# Side-chain replacements in a minibinder against an ABC-type polar-amino-acid transporter

## Sequences and site

Target, an ABC-type polar-amino-acid transporter (possibly a single domain): MTHTTPADTVAHTTDETQGFGAKAYLGDVLIAVEGLRKSFGELEVLKGINLTVAKGEVVTLIGASGSGKSTLLRCLNLLEEPDEGNVWFQGNNLTDSRCDVNALRQHIGMVFQGFNLFNNMDVLANCTLAPVLLKKASNDEAEALAMKHLTSVGLADFAHADVSRLSGGQKQRVAIARALCMDPEIMLFDEPTSALDPEIVGEVLDVMKSLAHDGMTMMVVTHEMDFARTVSDRVVFMDQGVICEEGSPEQIFGNPTHARTREFLARYLEA

Starting minibinder, 77 residues: MIKKMTLKDRLLSFENLRELKEEYKDNEEIYKMIKKLFKTIAKIVLNPDPEQFELFEKAVDEMFDELEEAIEKDEEE

Folding the sequences together gives this model.
């Protein structure tokens, strides 16, 4: 839907953001999260999250440490199993015990702060392993695809390099290329630059900007506010396990409406 | 000295793992080891969780070592 609502209500959407109505959006909605709750012991980290992500949308999660951002991201592919609520992916309920989660996860790429590369394989082998094993690609098909994605992240010349000798920025770009080799419908980024030296952060951010420009659906947890401001279609501010505010980067960074959002951004903007 | 292909080097070519599965389809022990290795690797590459990744990487290395030892025993017969 490209039209603004005809009513004066600002928060009204077709997805019924305050309840369990997300199933009506199957055509545009790639991920729908309904009433999602998660605790670790007595600590409730997610307190009833409702969120949708549309195909081609770049959504950035911001907020203070401990706000639940990474936990939410990890619930989207069931690396963390929610206690209540539903996660829908392409109309499939990932939280249903009957769901074949591993089959659906093949369509969800994930990039962490850690690189998780196999040190006993070179760059090319790290990228080709999953396509050969899981999508039954031939070695030639998987290598051609891997070289395409390694080229797009600027690492074609490193295809036969030992991954243990790469910089953190290079390792993260390999991790991105590896995820792309599975042809994902969405890429999830969990603080992908937070462990990198400042002078090489730009290498990874430039790859992410290029993916966003090419229409990749993305959900990003990051402290890089310039990235969130300039690349995102939507910014979501989380605090203490709830979504406090969401909107365009222009609205969130230029005219935040919640007191907690203003407090968080005031520290960032005055630095 | 020419670097000899190890079992791990054979798996880096990726068609070797499928070839090994077919080659040892009649050796129940080795066939089960290869299938378990596939399943474990698939779990790691589909779920790149940094808290679990180091544990799975170590387990995969150990499973390769066990598979190589089992293959060596089979070849001695």
């Amino acid at each position: 839907m490209t039209h603004t609502t005809p009513a004066d209500t600002v928060a009204h959407t077709t997805d019924e953001t305050q309840g369990f109505g997300a199933k009506a959006y199957l055509g545009d909605v790639l991920i729908a999260v309904e009433g999602l709750r998660k605790s670790f012991g007595e600590l409730e980290v997610l307190k009833g999250i409702n969120l949708t992500v549309a195909k081609g949308e770049v959504v950035t999660l911001i907020g203070a440490s401990g706000s639940g951002k990474s936990t939410l991201l990890r619930c989207l592919n069931l690396l963390e199993e929610p206690d209540e609520g539903n996660v829908w992916f392409q109309g499939n309920n990932l939280t249903d015990s009957r769901c074949d989660v591993n089959a659906l996860r093949q369509h969800i790429g994930m990039v962490f702060q850690g690189f998780n590369l196999f040190n006993n394989m070179d760059v090319l082998a790290n990228c080709t392993l999953a396509p050969v094993l899981l999508k039954k690609a031939s070695n030639d098909e998987a290598e051609a695809l891997a070289m395409k994605h390694l080229t797009s992240v600027g690492l074609a010349d490193f295809a036969h390099a030992d991954v243990s000798r790469l910089s953190g920025g290079q390792k993260q770009r390999v991790a991105i290329a590896r995820a792309l080799c599975m042809d994902p419908e969405i890429m999830l980024f969990d603080e992908p630059t937070s462990a990198l030296d400042p002078e090489i952060v730009g290498e990874v951010l430039d790859v992410m900007k290029s993916l966003a420009h090419d229409g990749m659906t993305m959900m990003v947890v990051t402290h890089e506010m310039d990235f969130a401001r300039t690349v995102s279609d939507r910014v979501v501010f989380m605090d203490q396990g709830v979504i406090c505010e969401e909107g365009s980067p222009e609205q969130i960074f230029g005219n935040p409406t919640h007191a907690r959002t203003r407090e968080f951004l005031a520290r960032y903007l005055e630095a | 000295m020419i670097k000899k292909m190890t079992l791990k080097d054979r798996l880096l070519s990726f068609e070797n793992l499928r070839e090994l599965k077919e080659e040892y389809k009649d050796n129940e022990e080795i066939y089960k080891m290869i299938k378990k290795l596939f399943k474990t690797i698939a779990k790691i590459v589909l779920n790149p969780d940094p808290e679990q990744f180091e544990l799975f990487e170590k387990a995969v290395d150990e499973m390769f070592d066990e598979l190589e030892e089992a293959i060596e025993k089979d070849e001695e017969e």

The target site combines helical residues, including R105, L129, V132, L133 and L134, with the strand residue F112 and loop residues such as L79, the N116–D122 stretch and D162. All structures and binding outcomes described here come from computation, not from measurement. Each round introduces replacements into the current lead, initially the starting design, and is judged against it.

## Binder helices 2 to 4 and their flanking loops

Round 1 introduces E15K+L46I+F53H, in helices 2, 3 and 4 respectively. The starting design has no reliable placement on the target, so the old residues have no assignable partners. After these replacements, the binder is expected to bind as before. Its placement remains uncertain despite a charge reversal, a reshaped aliphatic side chain and a more polar ring, and the lead is unchanged.

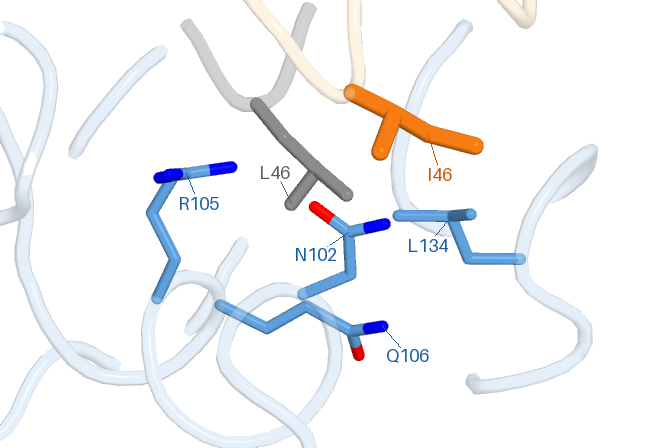
Binder L46I near target N102, R105, Q106 and L134, with the old side chain in gray, the new one in orange and target residues in blue. Here and below, any dashes link polar atoms that lie close in one sampled model; the text follows the consensus of the predictions, so the two can differ.

Round 2 tests F14S+I41D+N47Q, in helix 2, helix 3 and the following loop, again without defined starting contacts. Relative to the current lead, predicted binding is weaker, and the variant is dropped. No dependable pose emerges to explain this, although exchanging two hydrophobic side chains for small polar ones could remove useful packing surface.

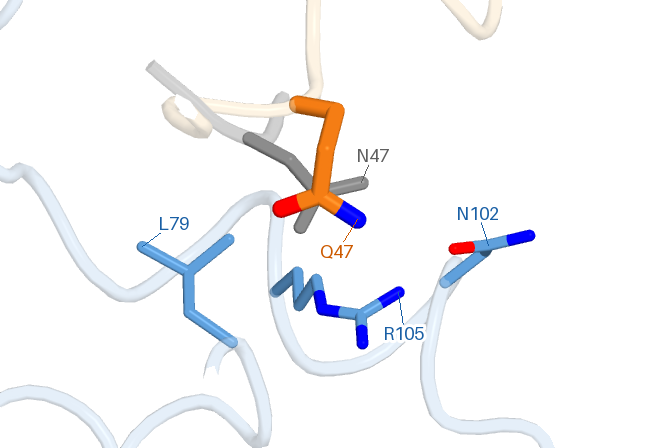
Binder N47Q with target L79, N102 and R105.

Round 3 combines F14N+D49S, at a helix 2 position and a loop position with no established partners. The binder is predicted to hold the target about as tightly as the current lead does. Contacts can now be assigned: binder N14 lies against target V132 and L133, and binder S49 against target F112. Small polar side chains probably gain little from these nonpolar neighbors, and the variant is not retained.

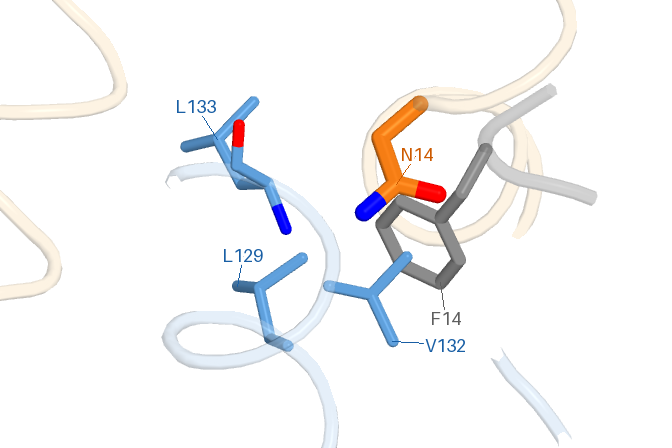
Binder F14N with target L129, V132 and L133, the earlier binder superposed on the variant's pose.

In round 4, the binder is changed by A42I+F53R, in helices 3 and 4, where neither old residue has a known contact. The model indicates no net effect on binding. With extra bulk at 42 and a positive charge at 53, the binder still lacks a settled position, and the starting design stays.

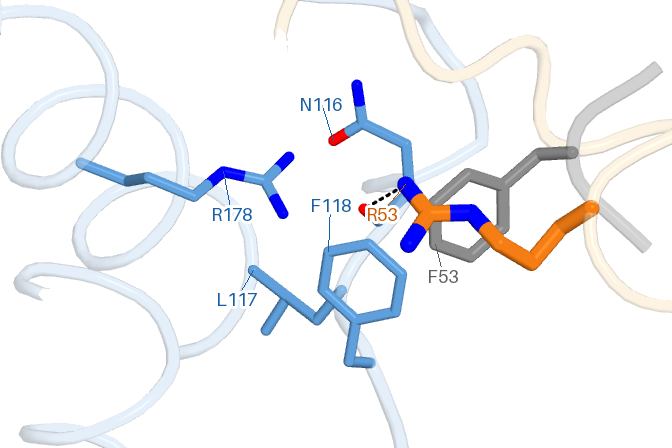
Binder F53R with target N116, L117, F118 and R178.

Round 5 pairs S13D+I41D, placing carboxylates at a loop position and a helix 3 position, both without defined partners. The resulting binder is predicted to bind more loosely and is set aside. It has no reliable pose either. Both variants containing I41D fare worse, which suggests that aspartate suits position 41 poorly, although that replacement is never tested alone.

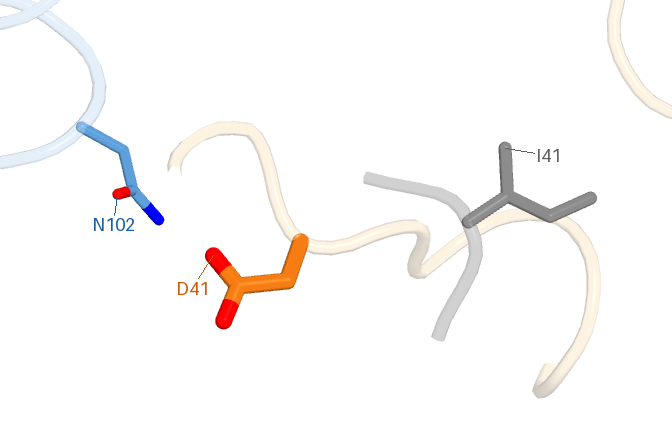
Binder I41D with target N102, the earlier binder superposed on the variant's pose.

Round 6 makes S13A+R18Q, removing a loop hydroxyl and a helix 2 charge, neither with an identifiable contact. Against the current lead, computed binding is equivalent. The pose stays unresolved, leaving no contacts to interpret, and neither replacement is kept.

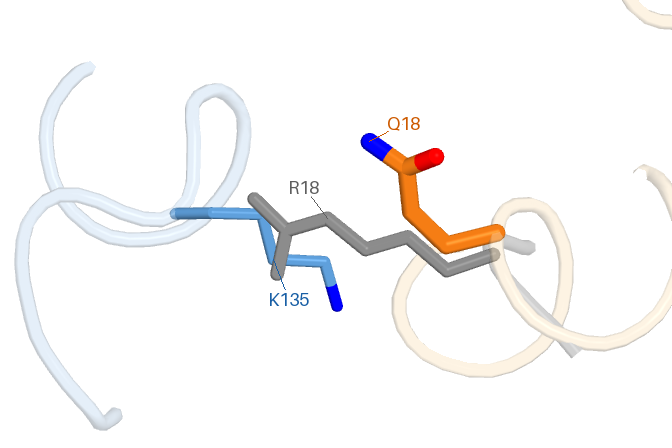
Binder R18Q with target K135, the earlier binder superposed on the variant's pose.

## Binder helices 1 to 3

Round 7 introduces L12F+L46R, replacing leucines in helices 1 and 3 that have no assigned partners. The binder is predicted to hold the target far more tightly than the current lead does, and it becomes the new lead. A defined pose appears, in which the backbone of binder F12 hydrogen-bonds to that of target N120, and binder R46 rests against target L134. Arginine may work here because its long aliphatic stem can cover a leucine while its charged tip stays solvated. This round cannot divide the credit between the two replacements.

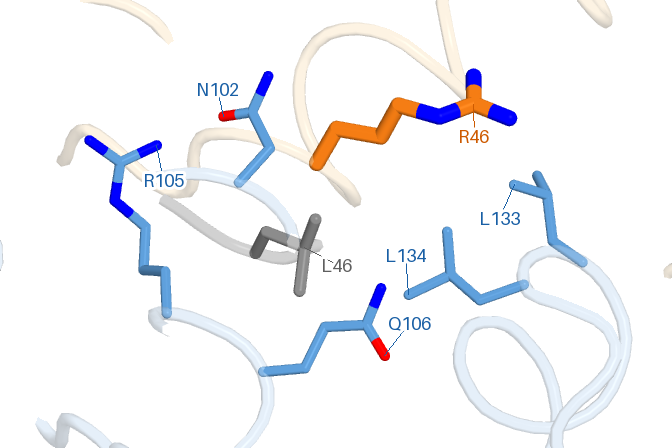
Binder L46R with target N102, R105, Q106, L133 and L134.

In round 8, the binder is changed by F12R+R18Q. Beforehand, binder F12 has its backbone hydrogen bond to target N120, and binder R18 only grazes target V132. A large enhancement of predicted binding follows, and both replacements are carried forward.

Binder R12 forms a salt bridge with target D162, packs against target M121 and D162, and hydrogen-bonds through its backbone to the backbone of target D122. Binder Q18 lightly brushes target V132 and N139. Charge pairing, which phenylalanine cannot offer, is a plausible source of the gain, though F12R is not isolated.

The surrounding interface also adjusts. Binder F14 gains contact with target A125, and binder I41 with target L133, while binder L11, E15 and V45 lose their packing against target D162, N139 and L129, respectively. Binder E15 now sits near the similarly charged target E143.

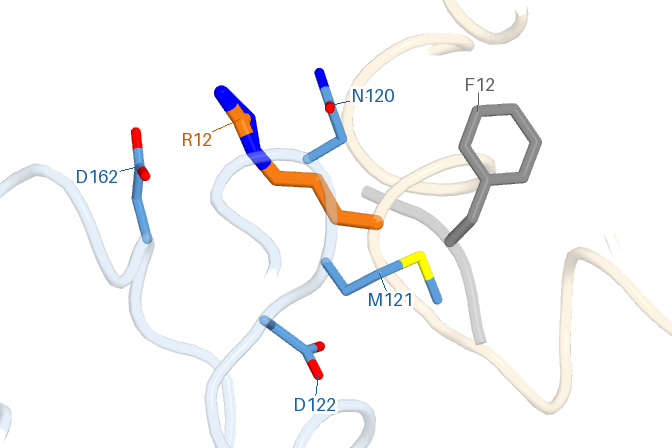
Binder F12R with target N120, M121, D122 and D162.

Round 9 tests K21E+E22D+I44Y. Binder K21 and E22, in helix 2, make no persistent target contact, whereas I44, in helix 3, lies against target F118. After these replacements, the binder is predicted to bind tighter, and this variant takes over as the lead.

Binder E21 and D22 likewise have no lasting partners, and Y44 keeps the contact with target F118. Binder V60 now meets that ring while V45 leaves it, binder N47 gains a hydrogen bond to target R105, and binder E51 approaches the like charge of target E80. Aromatic packing by the tyrosine may explain the improvement, but indirect effects of the helix 2 replacements cannot be excluded.

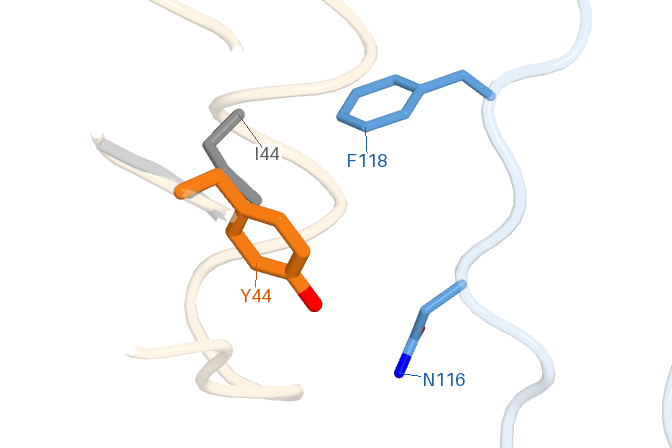
Binder I44Y with target N116 and F118.

## The binder surface facing target L134 and the N116–D122 loop

Round 10 introduces R46L+F53Q. In the lead, binder R46 contacts target L134, and binder F53, in helix 4, packs against target N116, L117 and F118. Compared with the current lead, predicted binding is far weaker, and the variant is rejected. The binder no longer has a reliable pose. Either the loss of arginine or the loss of an aromatic ring against the target loop could be responsible.

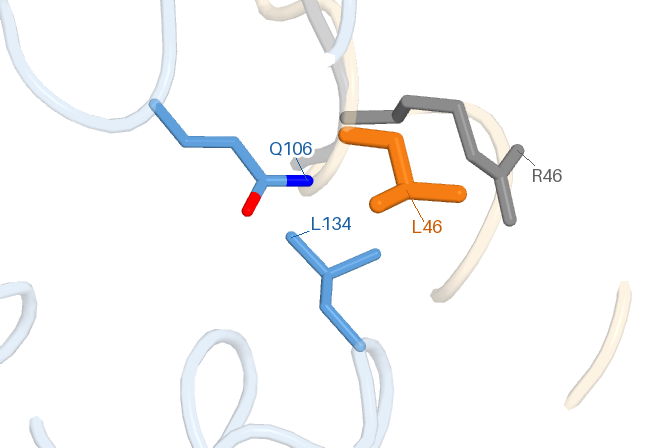
Binder R46L with target Q106 and L134, the variant superposed on the lead's pose.

Round 11 combines D49E+F53Q. Binder D49, in the loop before helix 4, touches target L79, while binder F53 covers target N116, L117 and F118. The binder is predicted to hold the target far more loosely than the current lead does, so the lead stands. The pose becomes uncertain even with R46 present. D49E preserves charge and only lengthens the side chain, making F53Q the likelier cause: an amide is a poor substitute for a ring against leucine and phenylalanine. The neutral results with F53H and F53R come from a design with no defined interface to lose.

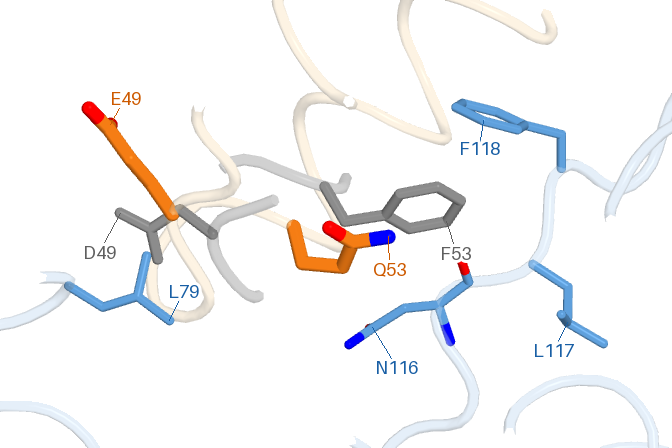
Binder D49E+F53Q with target L79, N116, L117 and F118.

In round 12, the binder is changed by L20R+R46L. Binder L20, in helix 2, has no sustained target contact, and binder R46 lies on target L134. The computed consequence is a large impairment of binding, and the variant is discarded. The binder adopts a different pose, with its L46 against target R105, Q106 and L134 and its R20 still without a stable partner. Hydrophobic contact at 46 thus appears insufficient to preserve the lead's arrangement, although L20R might also disturb the binder's own packing.

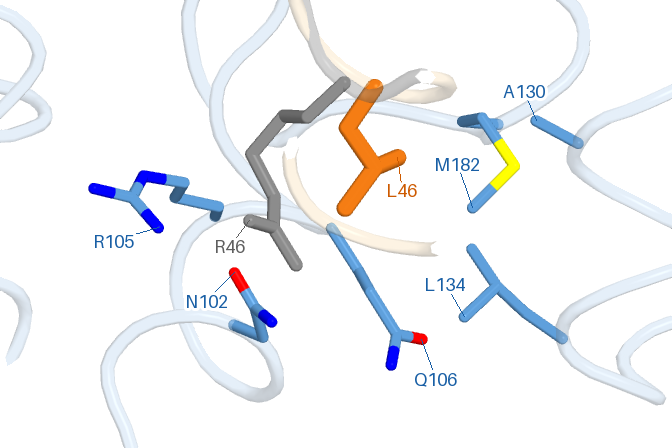
Binder R46L with target N102, R105, Q106, A130, L134 and M182, the earlier binder superposed on the variant's pose.

Round 13 makes K8L+R46L. Binder K8, in helix 1, has no regular partner on the target, whereas binder R46 meets target L134. After these replacements, the binder is expected to bind far more loosely, and the lead is retained. No trustworthy pose remains. R46L has now accompanied a large loss with three different companion replacements, which points to arginine at 46 as important, though it is never changed alone.

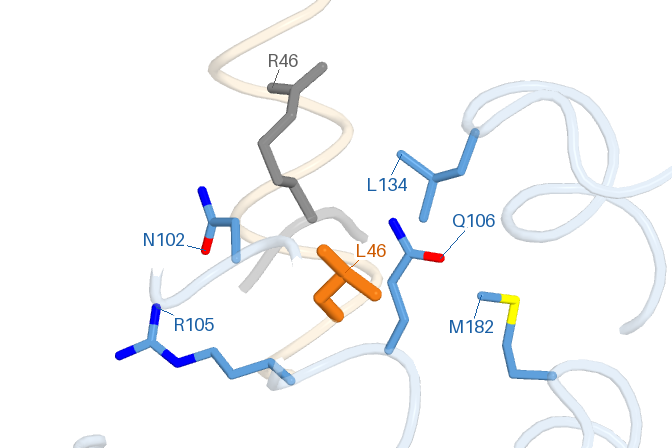
Binder R46L with target N102, R105, Q106, L134 and M182.

Round 14 tests L17E+R46K+E57K. Binder L17, in helix 2, packs against target M121, binder R46 against target L134, and binder E57, in helix 4, hydrogen-bonds to target N119. Against the current lead, modelled binding is far weaker, and these replacements are not adopted.

Binder E17 only skims target L133, K46 still reaches target L134, and K57 touches target N119 without the hydrogen bond. Binder Q18 loses a hydrogen bond to target N139, binder I41 trades target F118 for M121, and binder R12 gains packing against target D122. The lost methionine contact at 17 and the lost hydrogen bonds plausibly contribute, so whether lysine can stand in for arginine at 46 remains open.

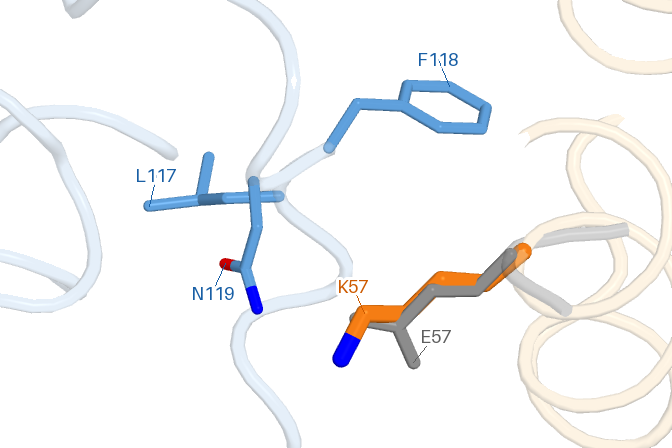
Binder E57K with target L117, F118 and N119.

## The interface as a whole

The best design is the round 9 lead, which differs from the start by L12R+R18Q+K21E+E22D+I44Y+L46R. It has a confidently modelled interface and far stronger predicted binding than the starting design.

Its sequence is: MIKKMTLKDRLRSFENLQELEDEYKDNEEIYKMIKKLFKTIAKYVRNPDPEQFELFEKAVDEMFDELEEAIEKDEEE

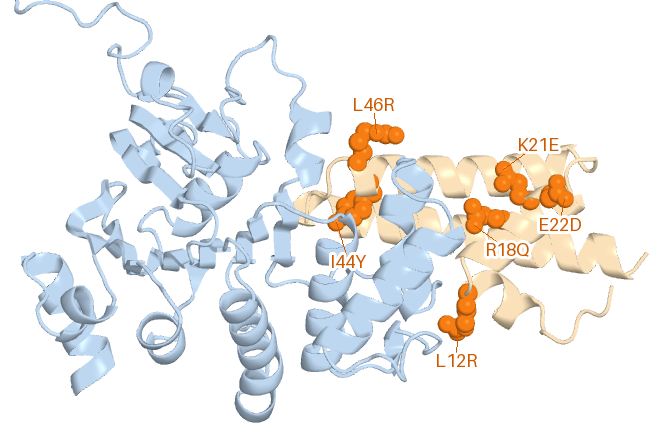
The final complex, with the target in pale blue, the binder in pale orange and side chains that differ from the start as orange spheres.

The predictions favor a hydrophobic center on the binder. Its F14, F38, I41, A42 and V45 cover the target's helical patch around L129 and L133, while its I41, Y44, F53 and V60 surround target F118, and its L17 and F64 meet target M121. Several of these positions are never varied, so their roles rest on the modelled structure alone.

Around that center, the model favors arginine at binder position 12, paired with target D162, and arginine at 46, against target L134. Binder Q18, N47, E57 and D61 supply hydrogen bonds to target N139, R105, N119 and N120, respectively, and binder E51 forms a salt bridge with target R74. Like charges persist between binder E15 and target E143, and between binder E51 and target E80; whether relieving them would help this lead is untested.

On evidence from combined replacements, the predictions argue against leucine at binder position 46, glutamine at 53 and aspartate at 41, and more tentatively against glutamate at 17 and lysine at 57.